User: How does a helical binder grip a site where greasy helix and sheet surfaces lie among charged side chains? The target is a cytosolic protein from Bacillus, possibly just one domain of it, and the binder has 83 residues.

Target: MTLGQKFKRFMSNHTETSDEHPVSELKSHYYKSTNAQVFQALEAMLSGHASYQVTSVSAERGEISANISMPKKAFLVATVISIRPFETAVDFNVTTETALPTDFGYSEKTVFSLYDELDKQLPRIDRS

Starting binder: DDIEDERNFTKILAYARMQKRYRRMGDEEGAQESFDRIFAIAFRADYSDDDLYIILGNRMSKDVFREFLRQFREYRRRMEALQ

Backbone model:
């Protein structure tokens, strides 16, 4: 099978957060914390989770990427960006691999779970 | 193999989205880092220019993809010289 044929059969779905996201729960979460505090919490959360294998860490850029092995294979890129010293956003981009045209909300539920965990560890700011 | 290609496609598409996001933010260093991530995957997988056009041609503007390919060809030349 050629690579072009493999890509045509390939299915992918994703969820990306942003300040402008039309779904309220997928708008970026902000924390009353420094960039370093948020990045450290995020890195510890991902490194401590059995289903995640961190593949790249850049504290300078505020970016972490990880493979997600269970329950479904996916790839995560997370970013940490401060707009003020104690106003720091975390954004997620989760890309799933699926044999179907939809991941049945898996990428979205993954983002919800990541945010729920961060919100327990960090002082969340309600911006919207 | 087919499983490895699907993993590569997933990561390549993810970093293409990150590249676009960083460009929108005016973060050219982040955009370049995203390209570099794709280069490493594509080189290890031995993907051709045509393969990358199939994967990325509809994910980037024509000008951005042309620059991507120019840089990838230079990356490939450099990495092959190290082998």
């Amino acid at each position: 099978m050629t690579l072009g044929q493999k890509f045509k059969r390939f299915m992918s779905n994703h969820t990306e957060t942003s300040d402008e996201h039309p779904v309220s729960e997928l708008k970026s979460h902000y924390y009353k914390s420094t960039n370093a505090q948020v990045f450290q919490a995020l890195e510890a959360m991902l490194s401590g989770h059995a289903s995640y294998q961190v593949t790249s860490v850049s504290a300078e850029r505020g970016e972490i990427s990880a493979n997600i092995s269970m329950p479904k294979k996916a790839f995560l890129v997370a970013t940490v960006i401060s707009i003020r010293p104690f106003e720091t956003a975390v954004d997620f981009n989760v890309t799933t691999e699926t044999a179907l045209p939809t991941d049945f909300g898996y990428s979205e539920k993954t983002v919800f779970s990541l945010y729920d965990e961060l919100d327990k560890q960090l002082p969340r700011i309600d911006r919207s | 193999d087919d499983i490895e290609d699907e993993r590569n496609f997933t990561k390549i598409l993810a970093y293409a989205r990150m590249q676009k996001r960083y460009r929108r933010m005016g973060d050219e260093e982040g955009a370049q880092e995203s390209f570099d991530r794709i280069f490493a995957i594509a080189f290890r997988a031995d993907y051709s220019d045509d393969d990358l056009y199939i994967i990325l041609g509809n994910r980037m503007s024509k000008d951005v993809f042309r620059e991507f390919l120019r840089q990838f060809r230079e990356y490939r030349r450099r990495m092959e010289a190290l082998q």

Reply: It has to cover the nonpolar surface while accommodating the charges. All structures and outcomes here come from computational prediction, with nothing measured. Each variant is compared with the reference, the best design so far.

User: Rate binder phenylalanine 9 to tryptophan: helps, hurts, or neutral?

Reply: Neutral, as predicted. Both rings, on the binder's first helix, rest against target Leu3, Lys6, Phe7 and Phe10, so the larger one finds no new partner. Binder Asp5 loses its contacts with target Leu3 and Lys6 at no evident net cost.

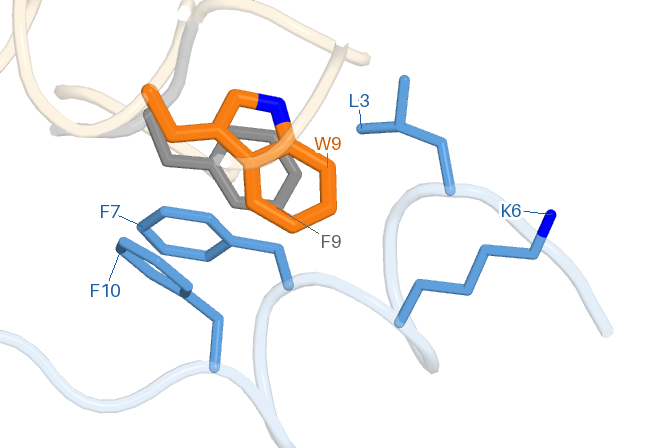
Phenylalanine 9 to tryptophan, old side chain gray and new orange, with target Leu3, Lys6, Phe7 and Phe10 in blue. Here and below, any dashes link polar atoms that lie close in one sampled model; a bond that most other predictions lack is treated as absent in the text.

User: Up, down, or flat: how does isoleucine 54 to valine affect binding?

Reply: Flat, in the prediction. From the third helix, valine still reaches target Gly4 and Phe7, so isoleucine's extra carbon seems dispensable.

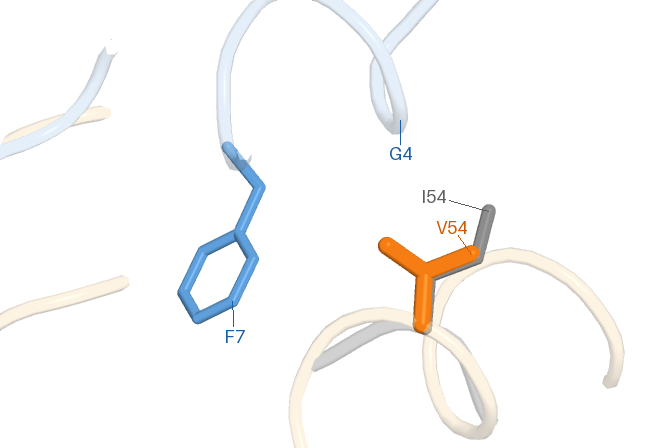
Isoleucine 54 to valine, with target Gly4 and Phe7.

User: Will aspartate 5 to serine let the binder engage more strongly?

Reply: No, predicted binding is about as strong. The aspartate lies against target Leu3 and forms a salt bridge with Lys6, whereas serine only grazes them. That ion pair apparently contributes little.

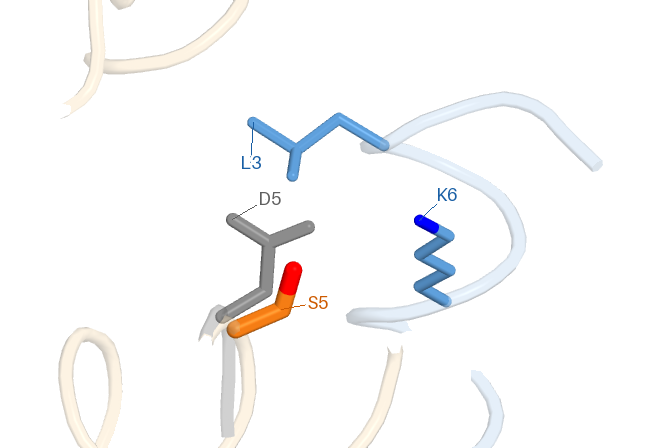
Aspartate 5 to serine, with target Leu3 and Lys6.

User: What does aspartate 2 to glutamate do to binding?

Reply: Nothing notable; modelled binding holds steady. At the start of the first helix, the longer acid trades a salt bridge with target Lys6 for one with Arg9, seemingly an even exchange.

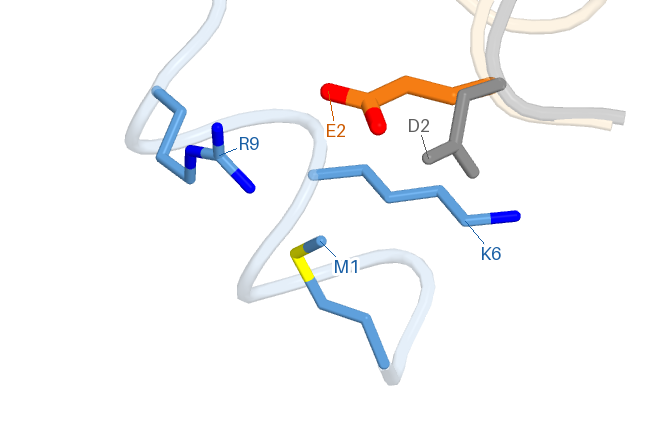
Aspartate 2 to glutamate, with target Met1, Lys6 and Arg9.

User: What verdict would you give aspartate 2 to tyrosine?

Reply: Unfavourable; predicted binding goes down. The ring lies against target Met1 and Lys6 but cannot form a salt bridge. Since either acid serves here, the position probably prefers a negative charge facing the basic target helix.

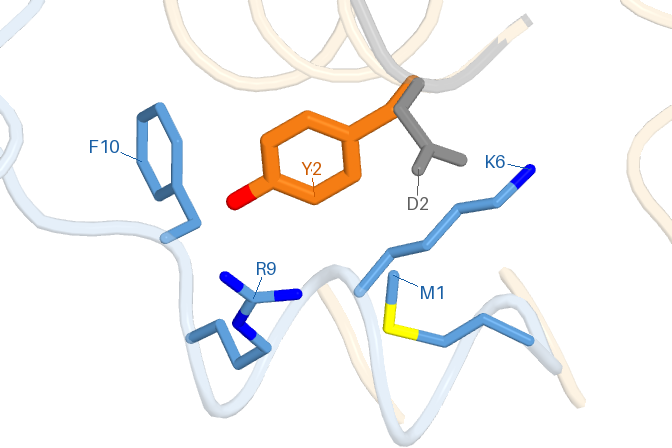
Aspartate 2 to tyrosine, with target Met1, Lys6, Arg9 and Phe10.

User: Is aspartate 1 to leucine harmful or helpful to the complex?

Reply: Neither; it is computed to be roughly neutral. Both side chains merely brush target Lys6, so the binder's tip probably has little to gain or lose.

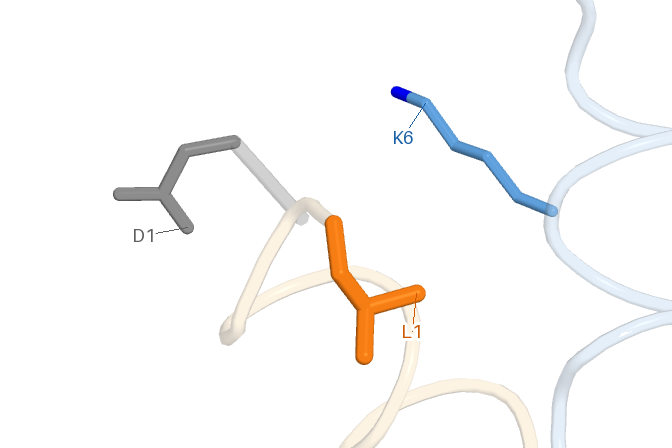
Aspartate 1 to leucine, with target Lys6 and the old binder overlaid on the new pose.

User: How would you rate glutamate 29 to leucine?

Reply: Neutral, by prediction. This second-helix residue gives up its salt bridge with target Arg61, which leucine hardly reaches. Binder Glu33 pairs with that arginine instead and may compensate.

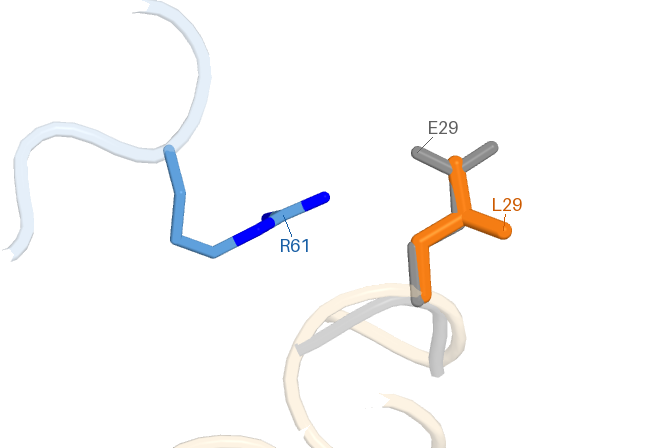
Glutamate 29 to leucine, with target Arg61.

User: Does arginine 21 to lysine send binding up, down, or leave it flat?

Reply: Up, in the prediction, and this variant becomes the reference. On the first helix, arginine forms salt bridges with target Glu16 and Asp91 and a hydrogen bond to the Thr17 backbone. Lysine keeps only the Asp91 pairing and settles against Thr79. Binder Arg17 also gains a hydrogen bond to target His14, and binder Glu33 a salt bridge with target Arg61. The slimmer cation may fit the sheet better, despite having fewer polar partners.

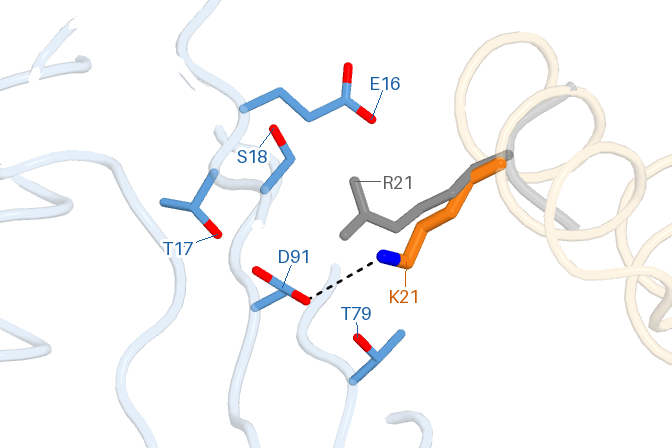
Arginine 21 to lysine, with target Glu16, Thr17, Thr79 and Asp91.

User: With Lys21 in place, will glutamate 33 to methionine tighten the grip?

Reply: No, the expected grip is about the same. Methionine replaces the second helix's salt bridge to target Arg61 with packing against Arg61 and Glu63, which seems to serve equally well.

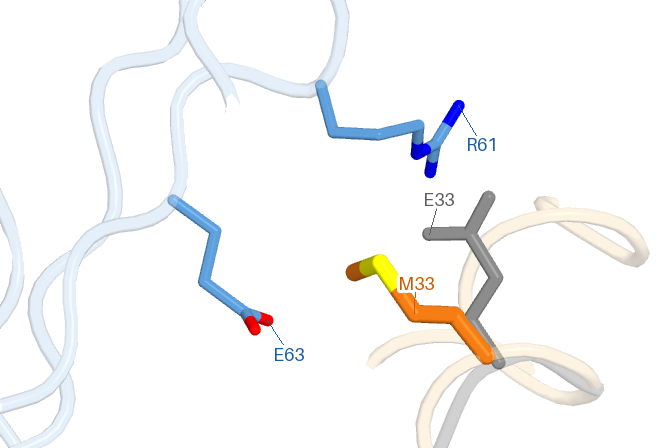
Glutamate 33 to methionine, with target Arg61 and Glu63.

User: What does aspartate 27 to glutamate do?

Reply: It weakens predicted binding. Aspartate, in the loop between the first two helices, pairs with target Arg61, while glutamate finds no stable partner. Binder Arg37 also loses its salt bridge with target Glu63. The longer side chain may suit this turn poorly, though the contacts leave the cause uncertain.

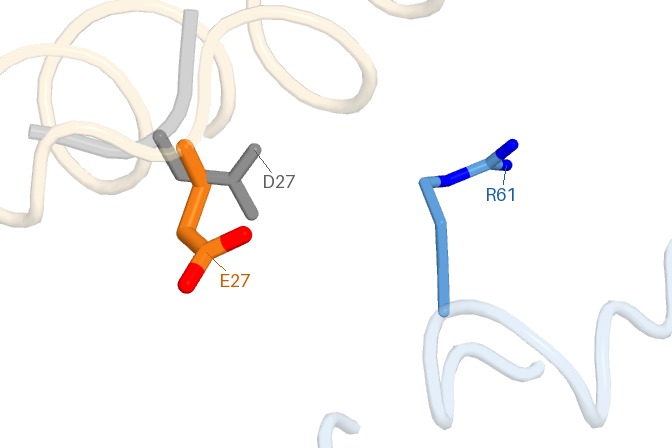
Aspartate 27 to glutamate, with target Arg61.

User: What is your verdict on isoleucine 54 to tyrosine?

Reply: Neutral; modelled binding is flat. Tyrosine stays against target Gly4 but loses Phe7. Together with the valine result, this suggests the position tolerates quite different sizes.

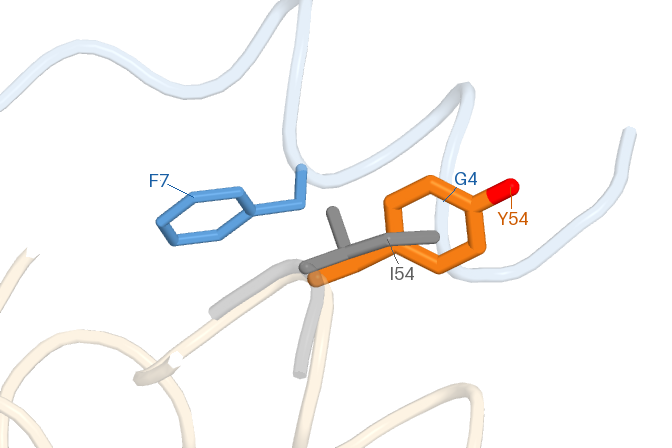
Isoleucine 54 to tyrosine, with target Gly4 and Phe7.

User: Is tyrosine 22 to histidine harmful or helpful?

Reply: Harmful, the prediction says. From the first helix, tyrosine leans on target Arg61 and hydrogen-bonds to Glu63, which the shorter histidine scarcely reaches. Salt bridges from binder Glu33 and Arg37 to those same residues disappear too, so tyrosine may help organise this polar patch.

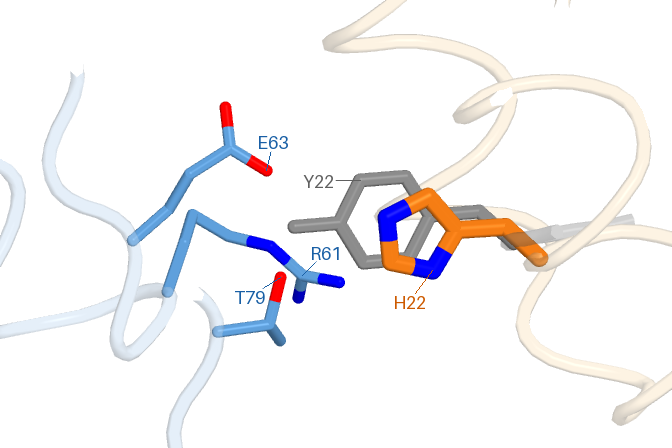
Tyrosine 22 to histidine, with target Arg61, Glu63 and Thr79.

User: Rate threonine 10 to isoleucine: helps, hurts, or neutral?

Reply: Neutral, as computed. Threonine, on the first helix, rests on target Thr95, and isoleucine adds Phe10, Ala74, Phe75 and Glu97. The contacts do not explain why this wider packing brings no gain.

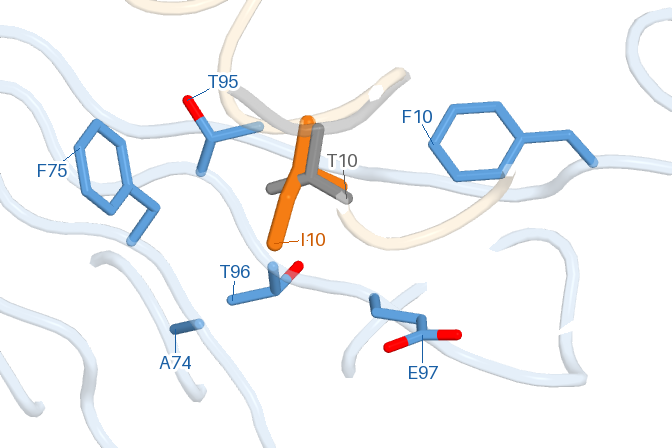
Threonine 10 to isoleucine, with target Phe10, Ala74, Phe75, Thr95 and Glu97.

User: Up, down, or flat for glutamate 6 to tyrosine?

Reply: Predicted to be flat. This first-helix glutamate touches target Phe10 and sits near the like-charged Glu97. Tyrosine keeps Phe10, adds Lys6 and removes the charge, so any repulsion was probably mild.

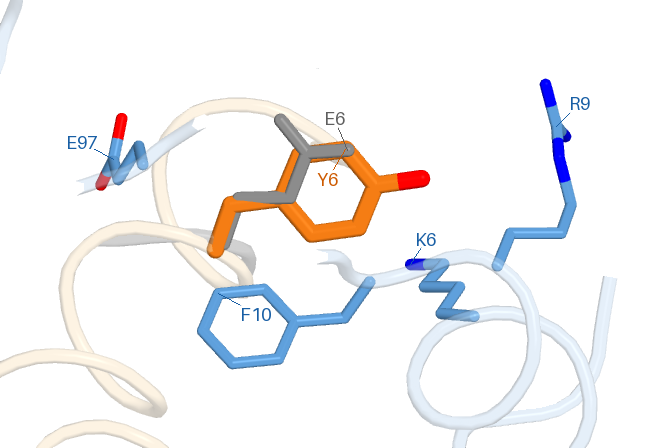
Glutamate 6 to tyrosine, with target Lys6, Phe10 and Glu97.

User: Will glutamate 29 to aspartate make the binder hold on more strongly?

Reply: No, about as strongly in the model. The shorter acid falls almost out of reach of target Arg61, and binder Glu33 loses its salt bridge there too. Neither pairing appears essential, so the leucine variant may have needed no compensation.

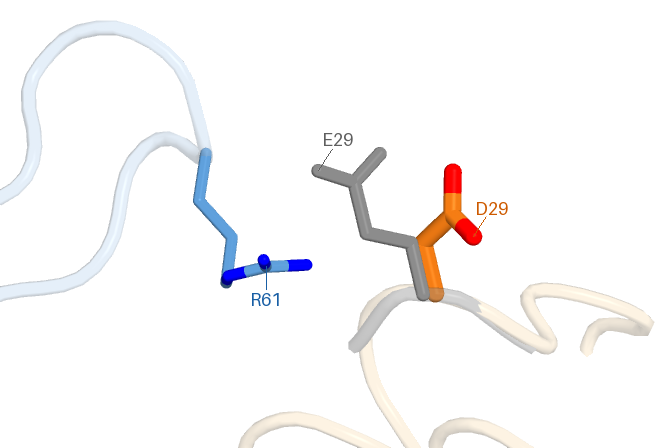
Glutamate 29 to aspartate, with target Arg61.

User: What does aspartate 27 to glycine do to binding?

Reply: It greatly strengthens predicted binding, and this variant becomes the reference, retaining Lys21. The salt bridge with target Arg61 goes, and glycine makes no lasting contact, but the binder shifts its pose. Binder Arg7 now hydrogen-bonds to target Asn67, lies on Phe75 and pairs with Glu97. Binder Glu6 leaves the vicinity of that acid, while Asp2 and Asp5 shed some packing on the target helix.

Glycine allows backbone angles that other residues resist, so it may let the loop turn and the helices reseat. Glutamate loses the same salt bridge with the opposite outcome, which suggests that loop geometry matters more than the ion pair.

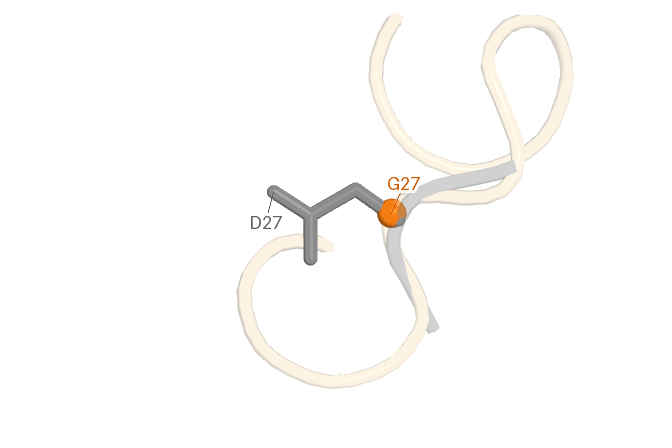
Aspartate 27 to glycine, with the old binder overlaid on the new pose and no target residue near enough to draw.

User: With Lys21 and Gly27 carried forward, what verdict does glutamate 6 to isoleucine get?

Reply: Neutral; expected binding is level. The side chain trades target Phe10 for Thr95 and Glu97, and binder Arg17 gains a salt bridge with target Glu20. As with tyrosine, the position seems permissive.

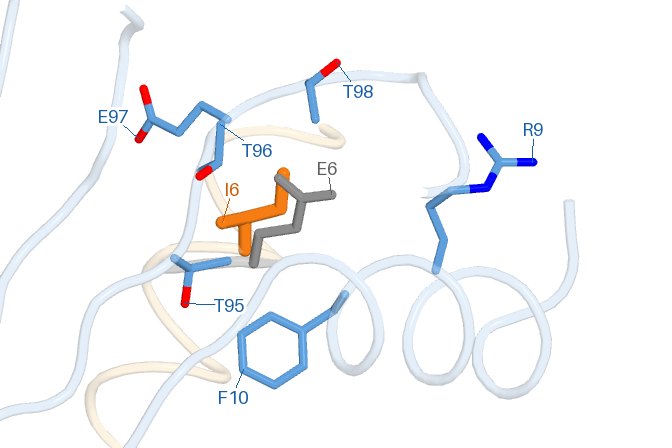
Glutamate 6 to isoleucine, with target Phe10, Thr95 and Glu97.

User: Is tyrosine 15 to histidine harmful or helpful?

Reply: Neither; the prediction is roughly neutral. This first-helix tyrosine packs against target Glu63 and hydrogen-bonds to it, whereas histidine only skims it. The bond seems expendable, perhaps because binder Arg37 also engages Glu63.

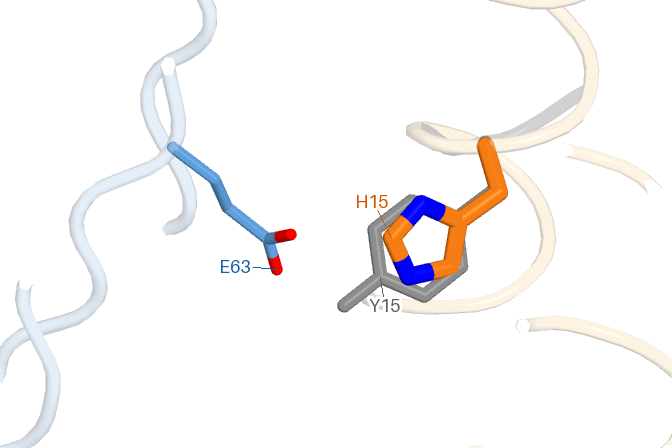
Tyrosine 15 to histidine, with target Glu63.

User: Which design comes out best, and what does this target want?

Reply: The best combines arginine 21 to lysine with aspartate 27 to glycine. It is predicted to bind far better than the start, with a confidently modelled interface.

Final binder: DDIEDERNFTKILAYARMQKKYRRMGGEEGAQESFDRIFAIAFRADYSDDDLYIILGNRMSKDVFREFLRQFREYRRRMEALQ

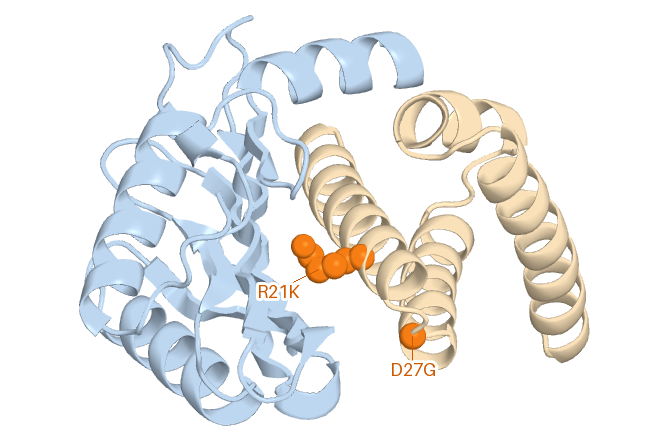
The final complex, target pale blue and binder pale orange, with the substitutions at 21 and 27 as orange spheres.

The predictions favor nonpolar cover for target Leu3, Phe7 and Phe10, shared among binder Phe9, Leu13, Tyr47, Ile54 and Ile55. Along the sheet, binder Thr10, Ala14, Met18, Tyr22 and Met25 cover target Phe75, Val77, Ile81 and Ile83. Many of these binder positions are untested, and larger side chains at 9, 10 and 54 bring no predicted gain.

Around that core, they favor an acid at binder position 2 facing target Lys6 and Arg9, lysine at 21 reaching target Asp19 and Asp91, and above all glycine at 27, with binder Arg7 meeting target Glu97 in the resulting pose. Binder positions 1, 5, 6, 15, 29 and 33 tolerate the substitutions tried. The predictions argue against tyrosine at 2, glutamate at 27 and histidine at 22, the last tested only before the pose shifts. They give little reason to preserve salt bridges to target Arg61 for their own sake.